# Editing a minibinder against ACR

The target is ACR from Methanobrevibacter.

Target sequence: MKIIYADTFFKRLIGLMGKKDFNHILLFANLRDSSIHTMFMRFEIDVYFIDENKRVFDKASLKPWRFYKAKKQAKYVLETKKGVLKIKIGDYLDFI

Starting binder: NEEKDEIMEEKKEALFVEAAINVSLFVKNGMREKAIEEIIEMLEKAIKVEEKYGEKEEDKEQIKRPKKLKKKVENGDEKIIDFLIKIFGNR

The predicted pose of the binder on its target:
Amino acid sequence: MKIIYADTFFKRLIGLMGKKDFNHILLFANLRDSSIHTMFMRFEIDVYFIDENKRVFDKASLKPWRFYKAKKQAKYVLETKKGVLKIKIGDYLDFI
Amino acid sequence: NEEKDEIMEEKKEALFVEAAINVSLFVKNGMREKAIEEIIEMLEKAIKVEEKYGEKEEDKEQIKRPKKLKKKVENGDEKIIDFLIKIFGNR
């Protein structure tokens, strides 16, 4: 399991859309908007919203074709297949 | 069949990238109607890819959902249109 950094425009656009499965962690930094969609997704994901101190302040599990707006703007957004990570609100993520 | 799944994924990725490029260009040039047409075309092509390569019950959502979305865009649903332009033109 690796951390994949969404460090190009196209990685940030595509995310996990169209994929049948994903066995890694997708990390976004400095998104303009912390609204998340799962259009064209084929599996449920866990999404974590992380502040500039690397603390998780919001999280959600999203089925395909759903929308979610974070409680505030996130510095980082982390996406995984549902159930891969056991991260709780309030946790600090040292590995990012 | 993994070969069909891989082909479908590649075709859909190409569609999403093409739409993002064209929508971004049209929006920057004040061509909102052209951006909307591009989004509709992308949805139509994504549906056709799924109809050709999709085999499972879960793949029906990949046909039904974009069809519903396309209809809302065609009917001038401004909230949906603004959201889609934001996703493909300025994410």

All structures and effects on binding described here are computed predictions, not measurements.

1. What happens when the binder receives P66V+I87N? Result: It is predicted to bind far more weakly, so the starting binder remains the parent sequence. P66 originally rests against target W65, and I87 against target H37. The variant cannot be placed reliably, so disruption of these aromatic contacts is only a possible cause.

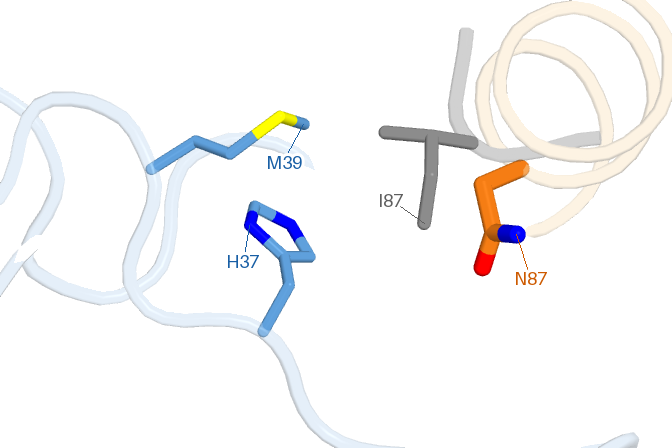
I87N, overlaid on the parent's pose near target H37 and M39, with the old side chain gray, the new one orange and target residues blue. Only one of the repeated predictions is pictured each time, with dashes for its possible hydrogen bonds; the text follows the consensus of the predictions, so the two can differ.

2. How does D5Q+L69H fare? Result: Predicted binding is essentially unchanged, and neither edit is kept. Neutral Q5 still touches target K20 but loses the salt bridge. H69 meets target M39 and W65, where leucine only grazed M39, so gains and losses may cancel.

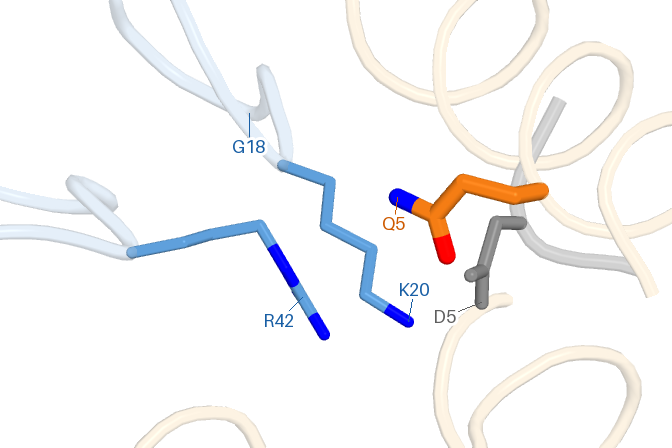
D5Q beside target G18, K20 and R42.

3. What does E61V+K86Y do? Result: The variant is predicted to bind about as tightly as the parent sequence, which stays. Binder position 61 only brushes target W65 either way. Y86 keeps lysine's contact with target D33 without the salt bridge, suggesting that this charge pair is dispensable.

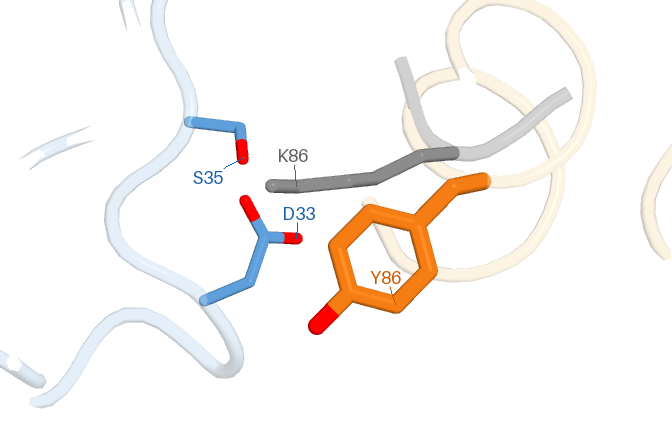
K86Y near target D33 and S35, with the parent overlaid on the new pose.

4. What comes of A20L+L69R? Result: Predicted binding is greatly reduced, and both edits are dropped. In the parent sequence, A20 sits against target L13 and L69 lies at the edge of target M39. No reliable pose emerges, but leucine may crowd the first site, or arginine may bring charge into a nonpolar area.

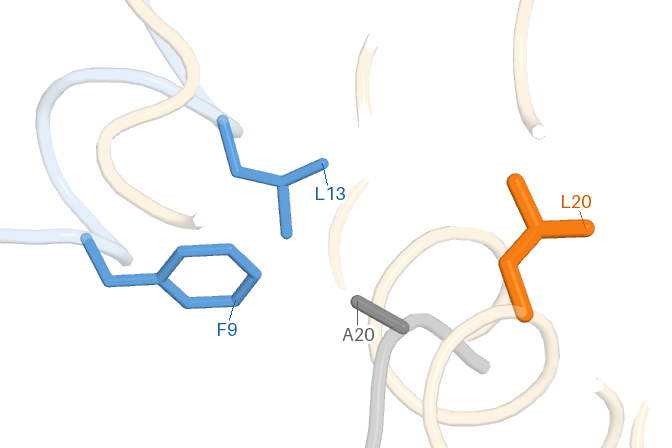
A20L, overlaid on the parent's pose near target F9 and L13.

5. How does R65N+K86S affect binding? Result: The pair is predicted to boost binding and joins the parent sequence. N65 preserves the contact with target W65 while removing a positive charge near target R66. S86 replaces the salt bridge to target D33 with a hydrogen bond. Relief of repulsion is a plausible benefit, though either edit could be responsible.

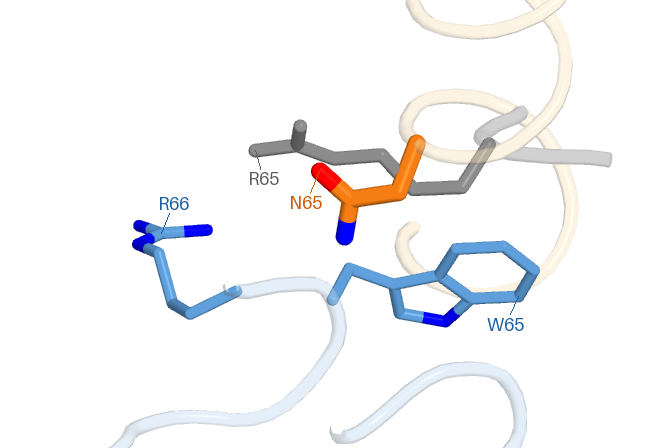
R65N beside target W65 and R66.

6. What about E9N+E58D+R91L? Result: Predicted binding is improved, and all three edits carry forward. N9 trades a salt bridge with target R42 for a hydrogen bond to the backbone of target G18. L91 loses arginine's hydrogen bond to the target S35 backbone but stays against target L13, a natural partner for a nonpolar side chain. Binder position 58 has no steady contact before or after. The individual contributions cannot be separated.

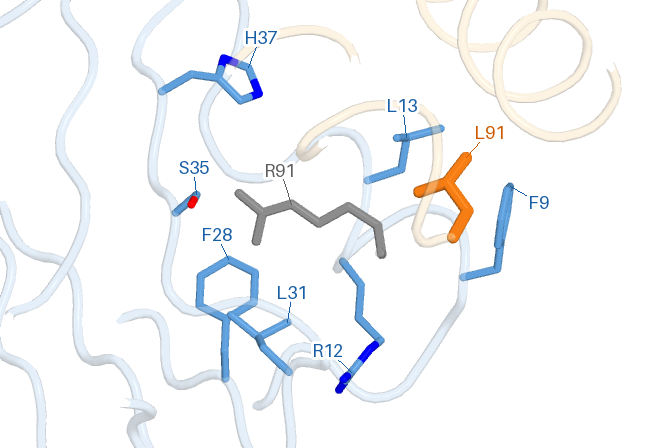
R91L among target residues including F9, R12, L13 and S35.

7. What is the effect of E13V+F16K? Result: The pair is predicted to diminish binding sharply and is discarded. V13 adds target M17 to the existing I14 contact. F16 nestles among target L13, M17, H37, M39 and F40, whereas K16 touches M17 and F40 and hydrogen-bonds to H37 and the L13 backbone. Those bonds may not repay the cost of burying a charge.

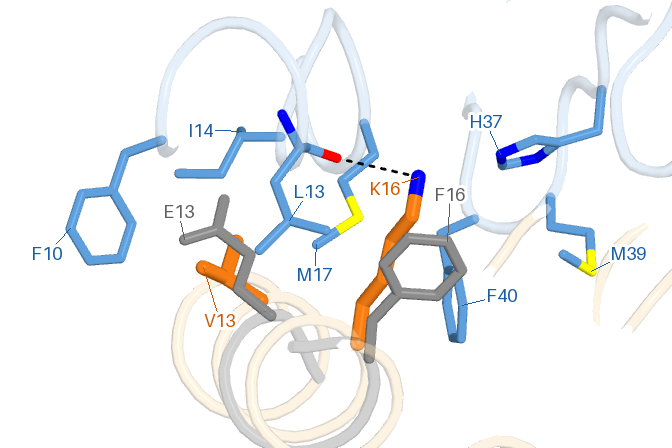
E13V+F16K among target residues including L13, I14, M17, H37 and F40.

8. How does Q62L+S86R compare with the parent sequence? Result: It is predicted to bind much more weakly and is not kept. Leucine cannot make Q62's hydrogen bonds to target W65 and the M41 backbone, and touches target P64 instead. R86 restores a salt bridge with target D33 but sits near the positive target K69. Lost hydrogen bonds and repulsion could both contribute.

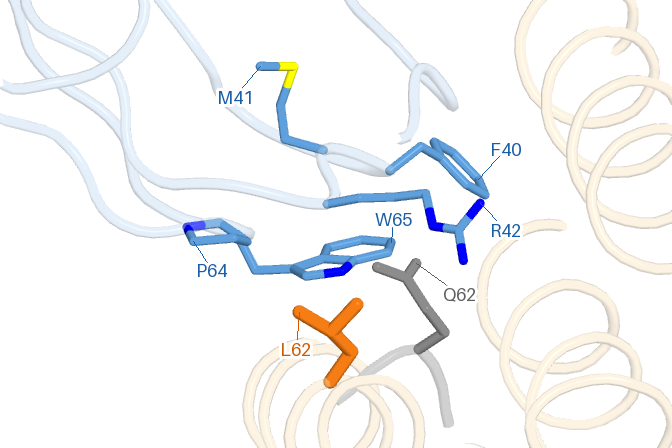
Q62L with target F40, M41, R42, P64 and W65.

9. What does F16M do? Result: The binder is predicted to bind more tightly, and M16 is adopted. Methionine retains target L13, M17 and F40, gives up H37 and M39, and reaches I14. Its flexible, nonpolar chain may fit this patch better than a rigid ring.

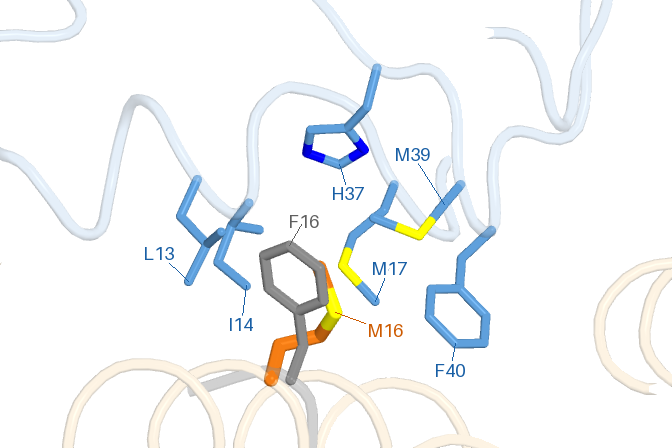
F16M amid target L13, I14, M17, H37, M39 and F40.

10. What follows from K4R+K12I? Result: Predicted binding is improved, so both edits enter the parent sequence. Binder position 4 has no steady target partner in either form. I12 lies against target F40, as lysine did. A nonpolar neighbor for that ring seems the likelier explanation, although the edit is not tested alone.

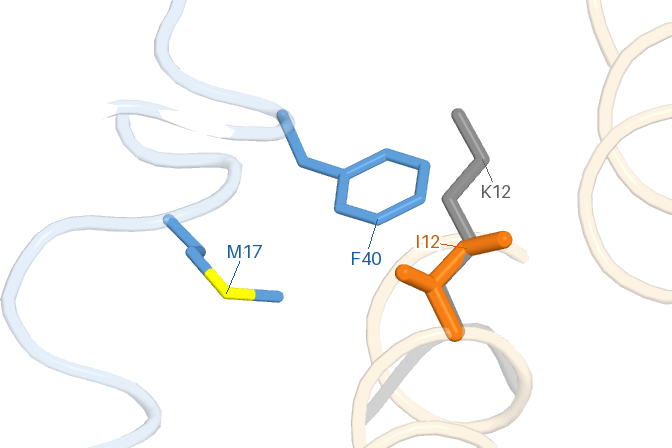
K12I beside target M17 and F40.

11. How does I87S fare? Result: It is predicted to diminish binding, and I87 stays. Isoleucine presses against target H37 and F67, while serine scarcely reaches H37. The small polar side chain probably leaves these rings poorly covered.

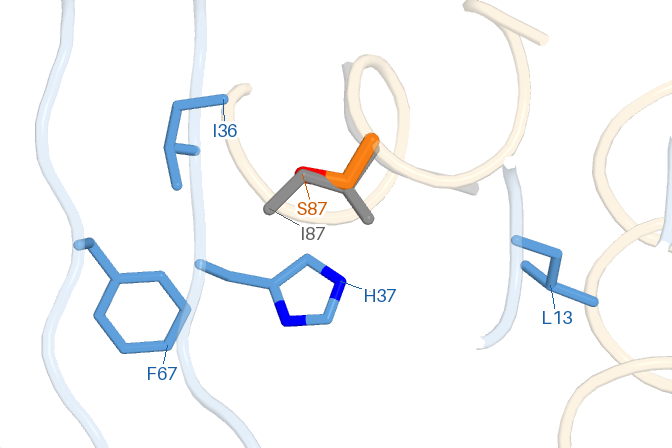
I87S near target L13, I36, H37 and F67.

12. What happens with M16F+P66D+L91R? Result: Predicted binding is greatly reduced, and the parent sequence stands. The edits undo the substitution favored in trial 9 and put charges where P66 meets target W65 and where L91 now meets target F9 and F10. These rings may favor nonpolar partners, but without a dependable pose the cause is uncertain.

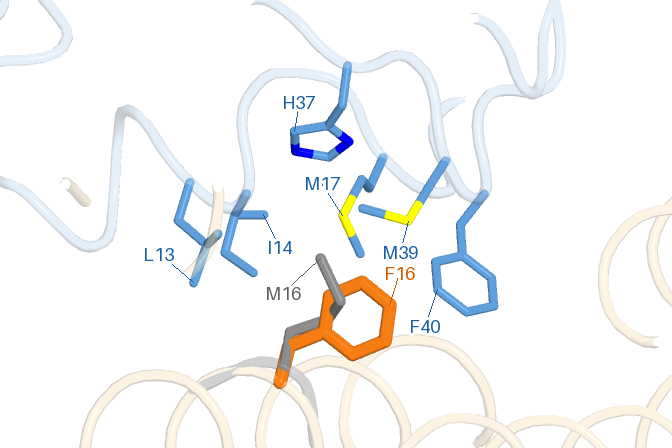
M16F, overlaid on the parent's pose near target residues including L13, I14, M17 and F40.

13. What does K56W+L69Y bring? Result: The variant is predicted to bind far more weakly and is set aside. W56 removes a like charge near target K20 but finds no steady contact. Y69 keeps leucine's contacts with target W65 and F67 and hydrogen-bonds to the W65 backbone, but loses target M39. These changes do not clearly explain so large a drop.

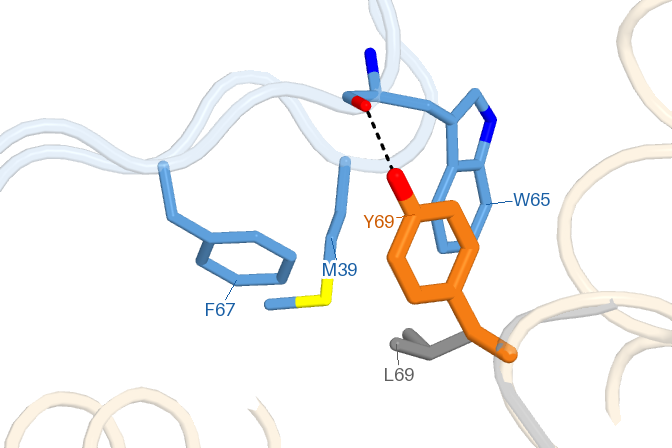
L69Y beside target M39, W65 and F67.

14. How does E13F+N65Y affect binding? Result: The pair is predicted to diminish binding greatly, and neither edit is retained. F13 extends from target I14 to F10 and M17, while Y65 remains against target W65. Elsewhere, binder I21 loses target F10, and binder D59 loses its salt bridge to target R42. The larger rings may push the binder out of position.

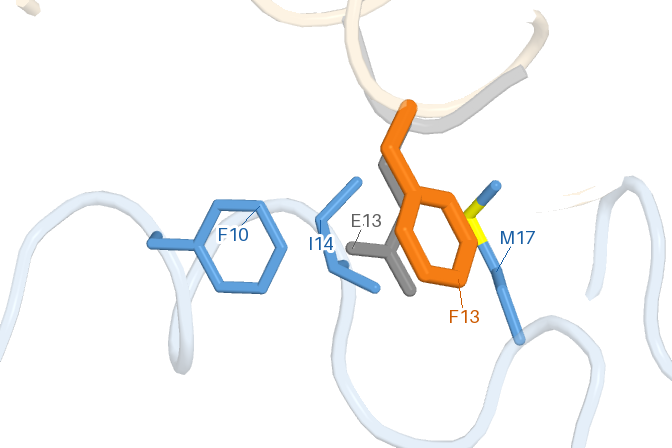
E13F near target F10, I14 and M17.

15. What comes of E13T+L91P? Result: Predicted binding is reduced, leaving the parent sequence in place. T13 touches target I14, as glutamate does. P91 keeps target F9 but loses F10, so thinner coverage of these rings may contribute.

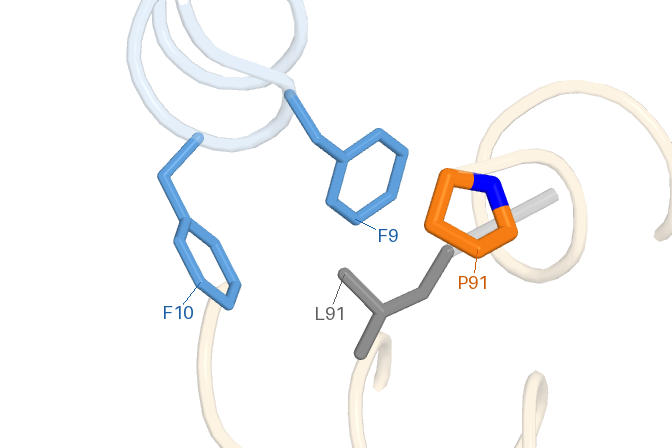
L91P beside target F9 and F10.

16. What is the effect of I39F+L84I? Result: The variant is predicted to bind more tightly, and both edits are kept. Binder F39 reaches target M39, where isoleucine had no steady contact. I84 gives up leucine's contacts with target M39 and F67, and binder I87 gains target S35. The new ring may cover the methionine better, though the two edits are only tested together.

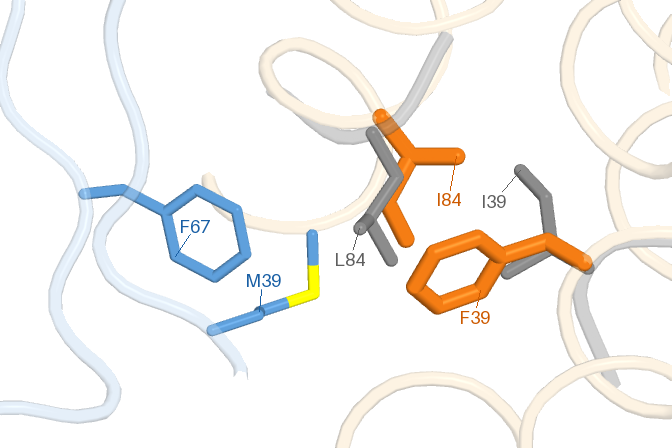
I39F+L84I with target M39 and F67.

The best design comes from trial 16 and is predicted to bind far more tightly than the starting binder. It carries K4R+E9N+K12I+F16M+I39F+E58D+R65N+L84I+K86S+R91L.

Final binder: NEERDEIMNEKIEALMVEAAINVSLFVKNGMREKAIEEFIEMLEKAIKVEEKYGEKEDDKEQIKNPKKLKKKVENGDEKIIDFIISIFGNL

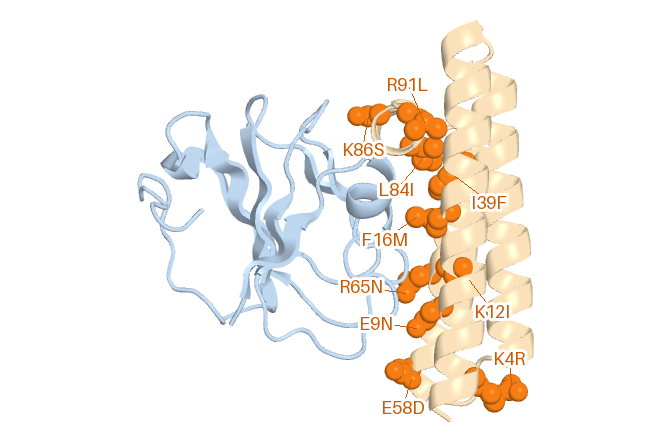
The final complex, with the target pale blue, the binder pale orange and side chains that differ from the start as orange spheres.

For this target, the predictions favor a broad, closely fitted nonpolar surface. On the binder's first helix, that means flexible M16 against target L13, M17 and F40, with I12 also on F40. Binder F39, L69 and F88 cover target M39, while binder P66 and L69 meet target W65. Binder F83 and I87 lie along the target strands bearing S35, H37 and F67, and binder L91 covers target F9 and F10. The evidence is most direct for M16 and I87, whose positions were edited alone.

Around that surface, the favored designs use neutral hydrogen-bonding side chains: N9 to the target G18 backbone, Q62 to target W65 and the M41 backbone, and S86 to target D33. Acidic binder residues E50, D58 and D59 pair with target R42, and neutral N65 avoids repelling target R66.

The predictions argue against shrinking binder I87 to serine. More tentatively, since these edits came in combinations, they disfavor a charge at binder position 16, larger side chains at 13 or 20, arginine or tyrosine at 69, and replacing Q62 or P66.